Student: What surface does this nanobody cover on its target, a tRNA-splicing endonuclease subunit Sen15 domain-containing protein from Agaricomycetes?

The target sequence: MFTPATHPSAEILAPLLSKYPATSSSLFQVYNDVRYAQSWTDVQVVDLGERGAVKGKRSDTDEDEPETSYVVPCRISETISFSWIQEAFSALDGPEAVYLGITADDSSVVYYKLSKGIVKPPL

The starting nanobody, numbered sequentially along its chain: QLQLVESGGGLVQAGGSMRLSCAASGSIINDLMGWHRQAPGKQRELVAAILLGLEFYDDSVKGRFTISRDNTKNTVYLQMNSLKVEDTAVYYCARTDVARPQTIYWGQGTQVTVSS

Computed backbone of the complex, before any changes:
């Protein structure tokens, strides 16, 4: 039985968990879901400047060499500015999309694909 | 098929408050729901959005506007406080279906006019 403090991933995440305590729970939940539940490969943490994020390669594609996917952990009742989202895309080397890993109190994670252009709707 | 009907717009003095409503003809519980606005001669801009309980705001309205939803009524609200003349626009409700994220369903819009 693991708690956040005793989970094997706690040491891997520790620098970002201590640096960004307000989002530490969502980072912990997203990392463990991606790494262990969904079994992504090449899973790494990324420092976005105001929170940590996760990147890795999805295991549920038919591609031989899937592209890197990015997950930004968020709490389900959080408030986010659109300008911060633009900064997050820049910090992740400008992908066309990221996933929001939306975490709930029951440790569930819902993933929503957020496109770079969602801030300005297409005409 | 899916319909969105905005209401609550009108004329209000600067510094005042107004609440917009957007009634959907079907369930919105897992959709990205948003409010956009378009002032005369300007591009339509996303003002606020809500996904589950996660709220997004444009910086120009953060702290003044609050988006919320009532899933039992399939309705999204935009509470607008401390209104400014530059908030004058047609406000549109928008729905992005999680299953079809490139498709945006628009309402017909409701006029908000803020007088000085």
């Amino acid at each position: 039985m693991f708690t956040p403090a005793t989970h094997p991933s706690a040491e891997i995440l520790a620098p970002l968990l201590s640096k960004y305590p307000a989002t530490s729970s969502s980072l912990f939940q997203v990392y463990n879901d991606v790494r262990y539940a969904q079994s992504w490969t090449d899973v790494q943490v990324v420092d976005l400047g105001e929170r940590g994020a996760v990147k890795g390669k999805r295991s549920d594609t038919d591609e031989d060499e899937p592209e890197t996917s990015y997950v930004v952990p968020c709490r389900i009742s959080e408030t986010i500015s659109f300008s911060w989202i633009q900064e997050a895309f820049s910090a992740l080397d400008g992908p066309e999309a990221v996933y929001l890993g939306i975490t709930a109190d029951d440790s569930s994670v819902v993933y929503y694909k957020l496109s770079k252009g969602i801030v300005k709707p297409p005409l | 098929q899916l319909q969105l009907v905005e209401s609550g717009g009108g004329l209000v003095q600067a510094g005042g408050s107004m609440r917009l409503s957007c009634a959907a003809s079907g369930s919105i519980i897992n959709d990205l729901m948003g409010w956009h606005r378009q002032a005369p001669g300007k591009q339509r801009e996303l003002v606020a959005a809500i996904l589950l309980g996660l709220e997004f705001y444009d910086d120009s309205v953060k702290g003044r506007f609050t988006i919320s939803r009532d899933n039992t009524k399939n309705t999204v609200y935009l509470q607008m406080n401390s209104l400014k003349v530059e908030d004058t626009a047609v406000y549109y409700c928008a729905r992005t279906d999680v299953a079809r994220p490139q498709t945006i369903y628009w309402g017909q819009g409701t006029q908000v006019t803020v007088s000085s």

Tutor: It covers a largely hydrophobic surface that includes target Ile76, Ile80, Phe82, Ile102 and Tyr112. The nanobody's CDR2 also pairs, backbone to backbone, with the target strand around Ile80. All structures and outcomes here are computed predictions, with nothing measured at the bench.

Student: What does the first trial, Gly53Trp in the binder's CDR2, do?

Tutor: It is predicted to be very harmful. Gly53 forms a backbone hydrogen bond with target Ile76, whereas the tryptophan variant has no reliable placement. A bulky ring may not fit this turn. The start remains the working design, the best so far and the reference for each trial.

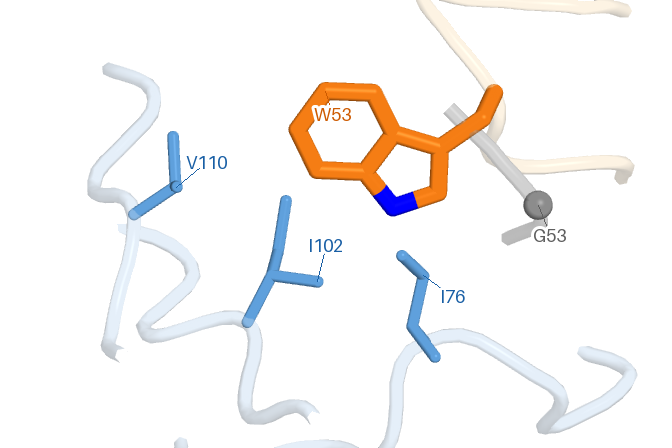
Gly53Trp near target Ile76, Ile102 and Val110, with the old residue gray, the new one orange and the target's residues blue. The close-ups each come from a single predicted structure, whose polar contacts are dashed; only those that persist from model to model count as bonds in the text.

Student: And Leu51Ser, in the same loop?

Tutor: That is also predicted to be very harmful. Leu51 rests against target Ile102 and Tyr112, and with serine the binding position becomes uncertain. A small polar group probably cannot cover that greasy patch.

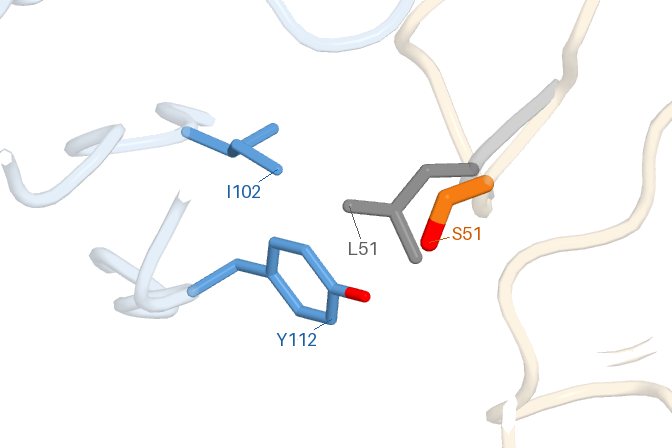
Leu51Ser, laid onto the earlier design's pose, with target Ile102 and Tyr112.

Student: What about Pro101Gly in CDR3?

Tutor: This mutation is predicted to be helpful and enters the working design. Neither residue keeps a steady hold on the target, so contacts don't explain the gain. Glycine may let the loop settle more comfortably.

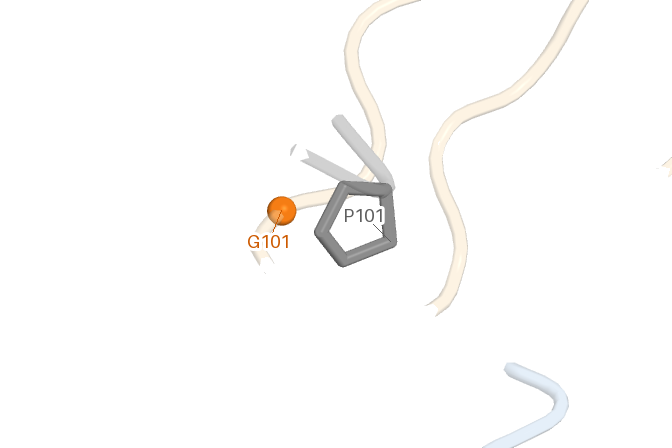
Pro101Gly, with no target residue near enough to draw.

Student: How does Val98Leu, also in CDR3, fare?

Tutor: It is predicted to be harmless, with no real gain, so valine stays. Both side chains lie against target Tyr112, and the extra carbon seems to add little.

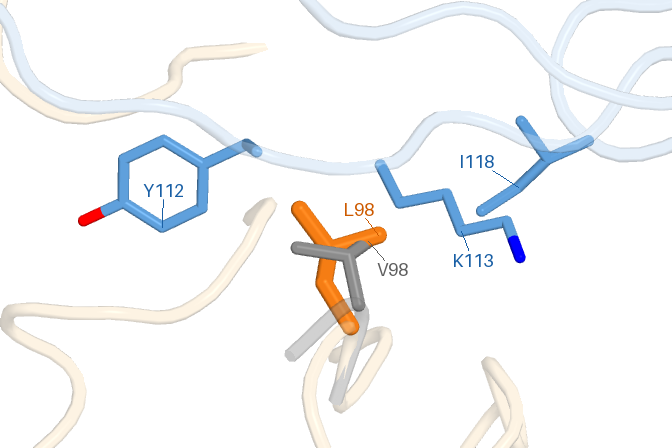
Val98Leu beside target Tyr112, Lys113 and Ile118.

Student: What happens with Glu55Gln in CDR2?

Tutor: It is predicted to be helpful and is carried forward. The backbone hydrogen bonds to target Glu78 and Ile80 persist. Removing a negative charge near Glu78 may ease repulsion.

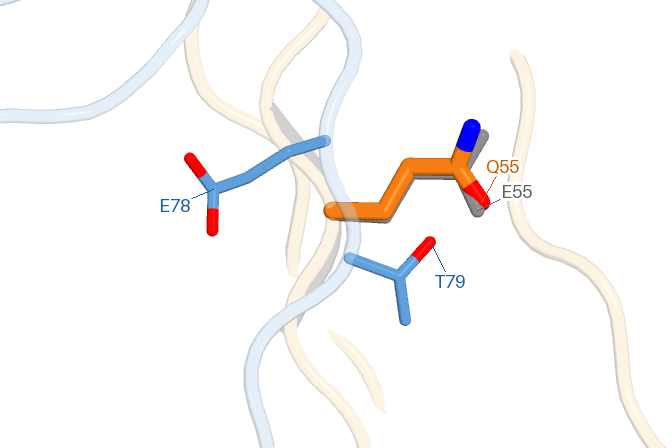
Glu55Gln beside target Glu78 and Thr79.

Student: And the combination Leu52Ala + Phe56Leu + Val98Gln?

Tutor: Together they are predicted to be harmful. Leu52 meets target Ile102, but alanine only grazes target Ile76. Leu56 loses phenylalanine's contact with target Leu100, and binder Thr96 leaves target Ile118. Gln98 stays on target Tyr112 and adds a hydrogen bond to the backbone of target Lys113, apparently too little to offset the lost packing.

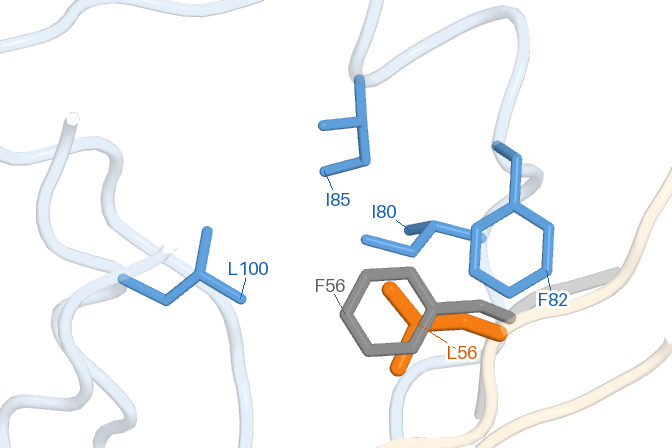
Phe56Leu among target Ile80, Phe82, Ile85 and Leu100.

Student: What of Gly53Glu + Phe56Leu + Ala99Ser?

Tutor: The set is predicted to be severely harmful. Beforehand, Gly53 skims target Ile76, Ser77 and Glu78, Phe56 sits in a hydrophobic cluster, and Ala99 in CDR3 has no lasting contact. Afterwards there is no trustworthy complex, and no single mutation can take the blame.

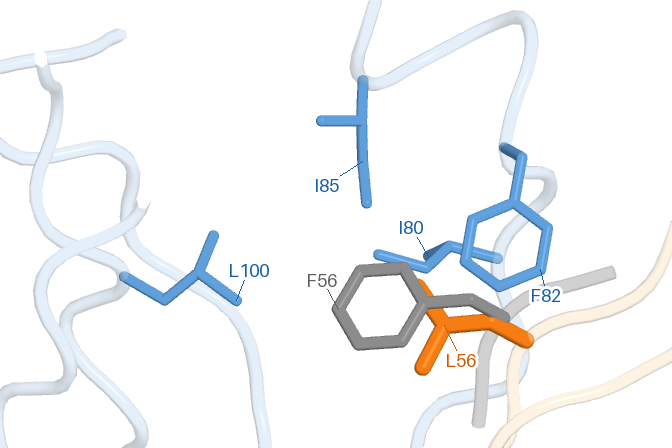
The Phe56Leu part of this trial, with target Ile80, Phe82, Ile85 and Leu100.

Student: What does Phe56Leu do alone?

Tutor: By itself it is predicted to be harmful. Leucine still reaches target Ile80, Phe82 and Ile85, but no longer Leu100. Its branched shape may suit this cluster less well than the flat ring does.

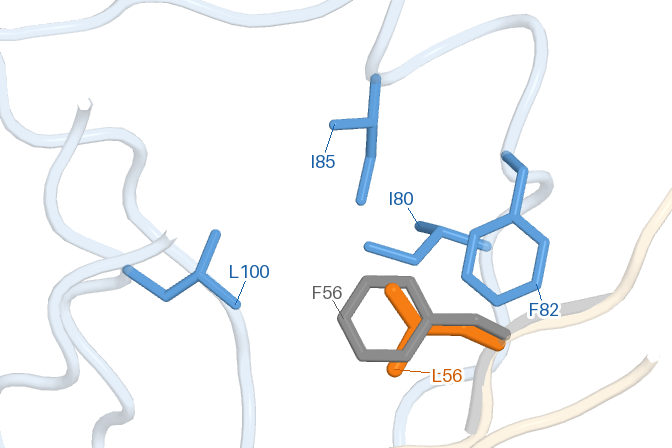
Phe56Leu alone, with target Ile80, Phe82, Ile85 and Leu100.

Student: How about Asn30Phe + Leu32Tyr + Gly53Val?

Tutor: These are predicted to be very harmful. In CDR1, Phe30 newly brushes target Tyr112, and Tyr32 adds target Leu114 to leucine's contact with Ile118. Val53 presses on target Ile76, and binder Asp59 gains a hydrogen bond to target Ser81. However, binder Leu51 leaves target Ile102, while binder Leu54 loses target Ile80 and its backbone bond to Ile76. Disturbing CDR2 seems to outweigh the additions.

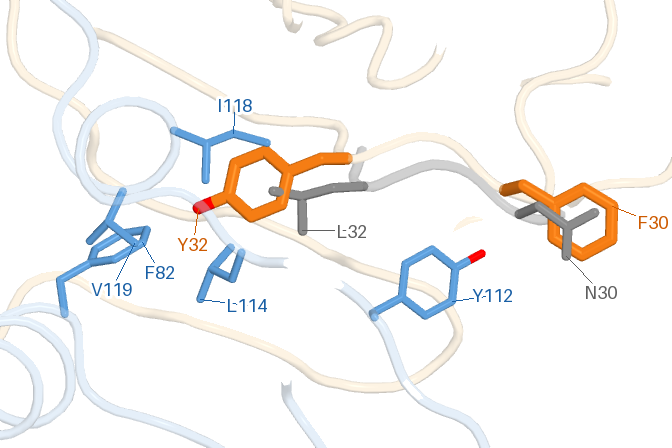
Leu32Tyr + Asn30Phe near target Tyr112, Leu114 and Ile118.

Student: And Leu51Ser on the current working design?

Tutor: Once more it is predicted to be very harmful. Without leucine against target Ile102 and Tyr112, the nanobody finds no convincing position, which reinforces the case for a hydrophobic residue here.

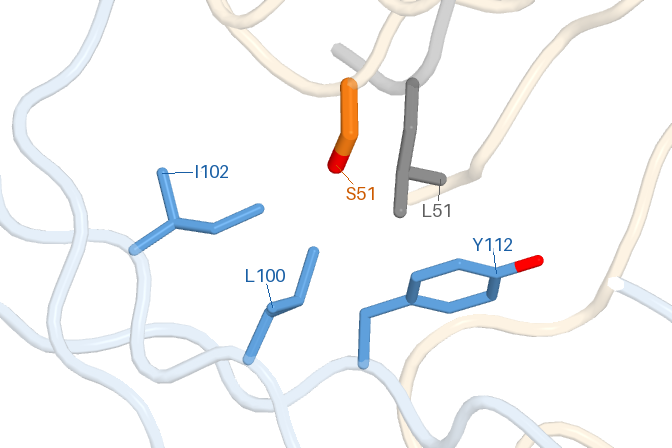
Leu51Ser with target Leu100, Ile102 and Tyr112.

Student: What does Ala49Ile, at the start of CDR2, do?

Tutor: The larger residue is predicted to be harmful. Both versions touch target Phe82, and binder Asp58 now joins them, so the contacts offer no clear explanation. Crowding is one possibility.

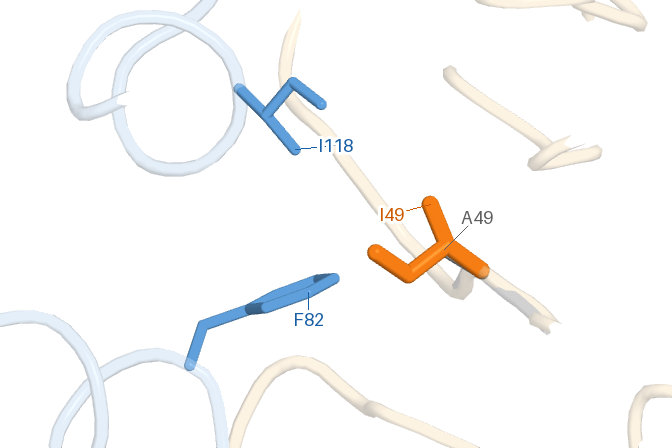
Ala49Ile near target Phe82 and Ile118.

Student: How does Gln55Tyr turn out?

Tutor: Tyrosine is predicted to be harmful. It retains the backbone bonds and reaches target Ser77, to which binder Gly53 now hydrogen bonds. But binder Leu51 loses target Ile102, binder Leu54 its bond to target Ile76, and binder Phe56 its contact with target Ile85. Accommodating the ring may shift the loop.

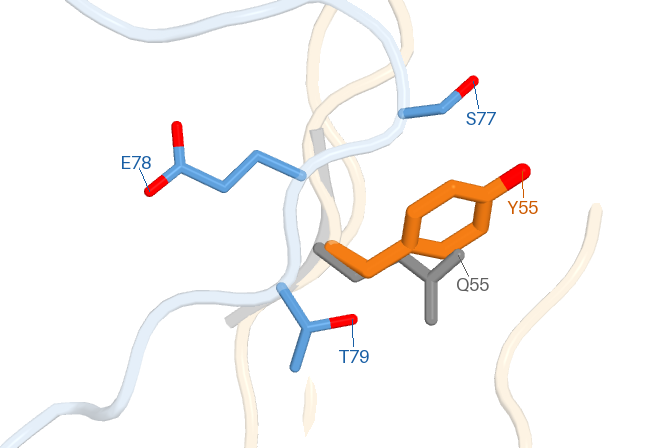
Gln55Tyr beside target Ser77, Glu78 and Thr79.

Student: And Leu52Asp?

Tutor: It is predicted to be severely harmful. Leucine lies on target Ile102, while the aspartate variant cannot be placed with confidence. Burying a charge against nonpolar side chains is probably costly, since nothing replaces the water it sheds.

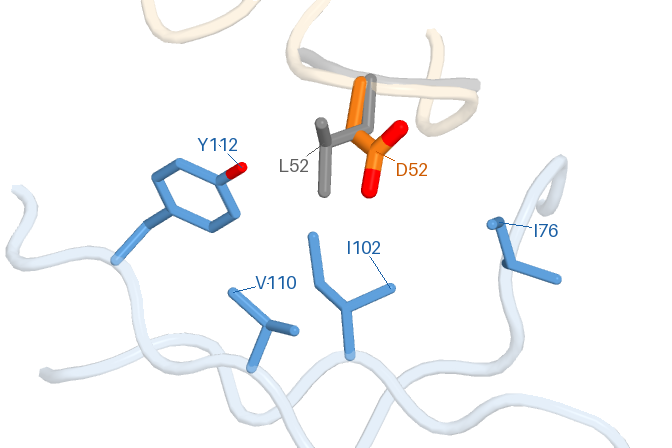
Leu52Asp among target Ile76, Ile102, Val110 and Tyr112.

Student: What about Leu32Val in CDR1?

Tutor: That swap is predicted to be harmless, though leucine is retained. Valine gives up the contact with target Ile118, as does binder Thr96, suggesting that these contacts contribute little.

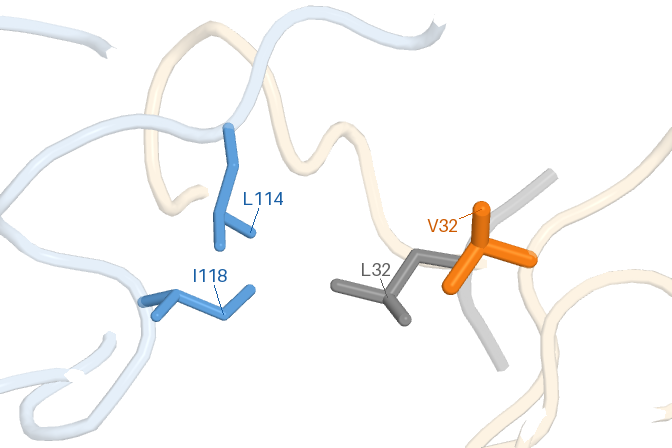
Leu32Val near target Leu114 and Ile118.

Student: What follows from Phe56Tyr?

Tutor: The added hydroxyl is predicted to be very harmful. Phenylalanine nestles among target Ile80, Phe82, Ile85 and Leu100, but tyrosine yields no dependable arrangement. Its polar tip may lack room or a hydrogen bond partner.

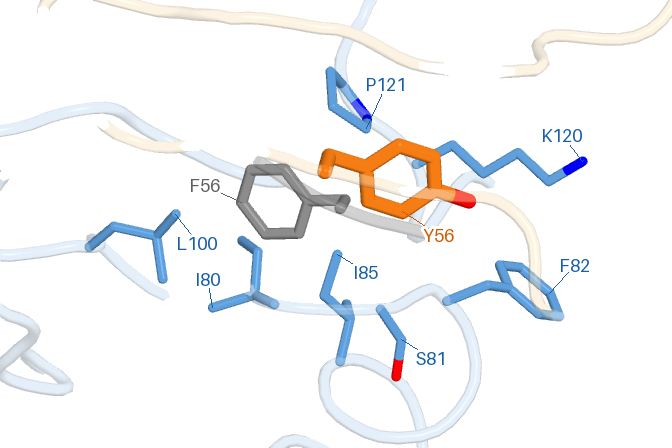
Phe56Tyr with target residues including Ile80, Phe82, Ile85 and Leu100.

Student: And Asn30Gly + Phe56Met + Val98Gln?

Tutor: This combination is predicted to be helpful, and all three join the working design. Gly30 lightly touches target Tyr112, where asparagine has no steady contact. Met56 keeps target Ile80, Phe82 and Ile85 but loses Leu100, so that contact appears dispensable. Gln98 preserves valine's contact with target Tyr112 and hydrogen bonds to the backbone of target Lys113. That bond or methionine's flexibility may help, but no mutation here is tested alone.

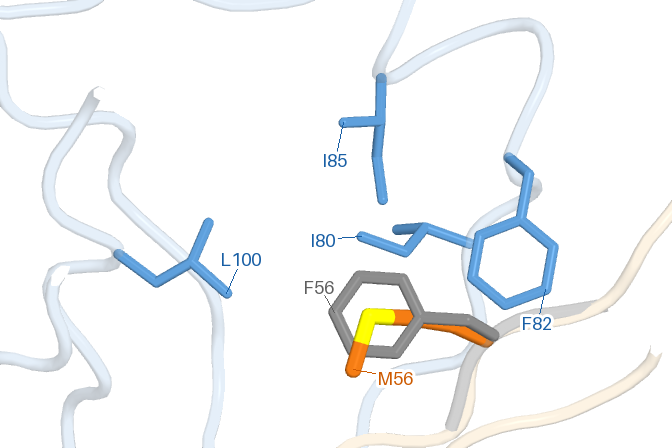
Phe56Met among target Ile80, Phe82, Ile85 and Leu100.

Student: How does Ala49Phe + Leu52Asp + Gln55Lys fare?

Tutor: It is predicted to be very harmful. Leu52 now spans target Ile76, Ile102 and Val110, of which aspartate keeps only Ile76. Phe49 stays on target Phe82 and reaches target Ile118, which binder Leu32 loses. Lys55 holds the backbone bonds but drops target Thr79. Aspartate is a likely contributor, given its effect alone.

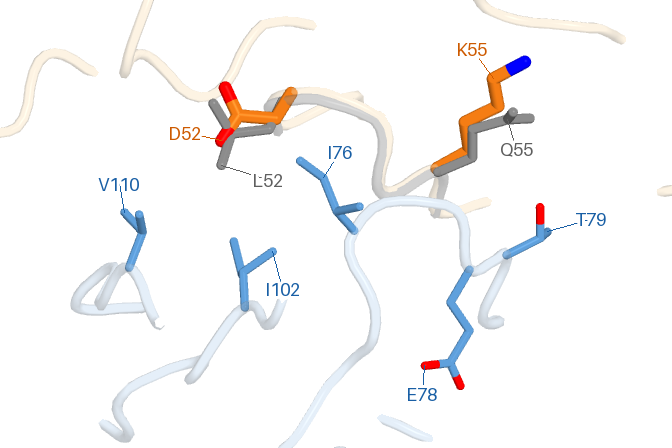
Gln55Lys + Leu52Asp with target Ile76, Glu78, Thr79, Ile102 and Val110.

Student: What about Leu32Tyr + Gly53Ala + Asp58Tyr?

Tutor: These too are predicted to be very harmful. Position 32 still meets target Tyr112 and Ile118, and position 58 still only grazes target Phe82. Ala53 leans on target Ser77, and binder His36 gains target Pro121. Meanwhile binder Leu52 loses target Val110, and binder Leu54 loses target Cys74 and Ile102. Even a methyl at 53 may distort the turn, although this trial cannot isolate it.

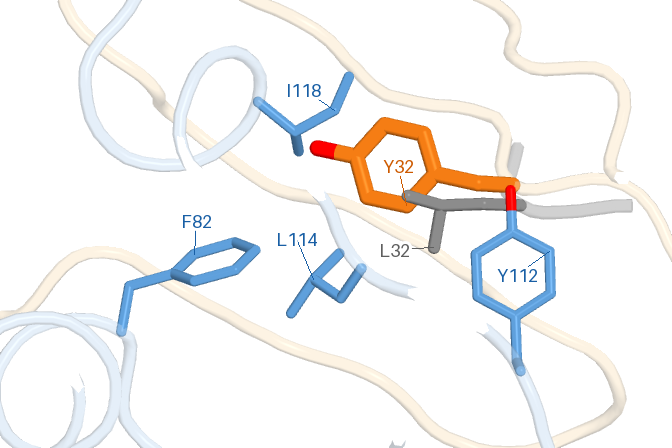
Leu32Tyr near target Phe82, Tyr112, Leu114 and Ile118.

Student: Which variant ranks highest overall?

Tutor: The one carrying Asn30Gly + Glu55Gln + Phe56Met + Val98Gln + Pro101Gly. It is predicted to be far better than the start, with a confidently modelled interface.

Its sequence: QLQLVESGGGLVQAGGSMRLSCAASGSIIGDLMGWHRQAPGKQRELVAAILLGLQMYDDSVKGRFTISRDNTKNTVYLQMNSLKVEDTAVYYCARTDQARGQTIYWGQGTQVTVSS

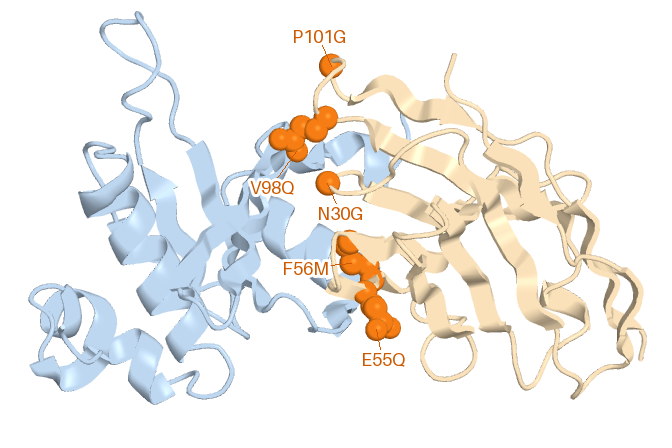
The whole final complex, with the target pale blue, the binder pale orange and side chains that differ from the start as orange spheres.

Student: So what does this target want from a binder?

Tutor: The predictions favor an undisturbed CDR2, with the backbone of binder residues 54, 55 and 57 paired along target Ile76 to Phe82. They favor leucines at binder positions 51, 52 and 54 over the patch around target Ile102. Position 56 suits a nonpolar side chain, either phenylalanine or, alongside Gly30 and Gln98, methionine. Small residues are preferred at 49 and especially 53, where every variant lacking glycine fares far worse. Glutamine suits 55 and glycine suits 101, while 32 and 98 tolerate conservative swaps.

The predictions disfavor serine at 51, aspartate at 52, tyrosine at 55, and leucine or tyrosine at 56. They also argue against adding bulk that wins new contacts at the expense of CDR2's packing and backbone pairing.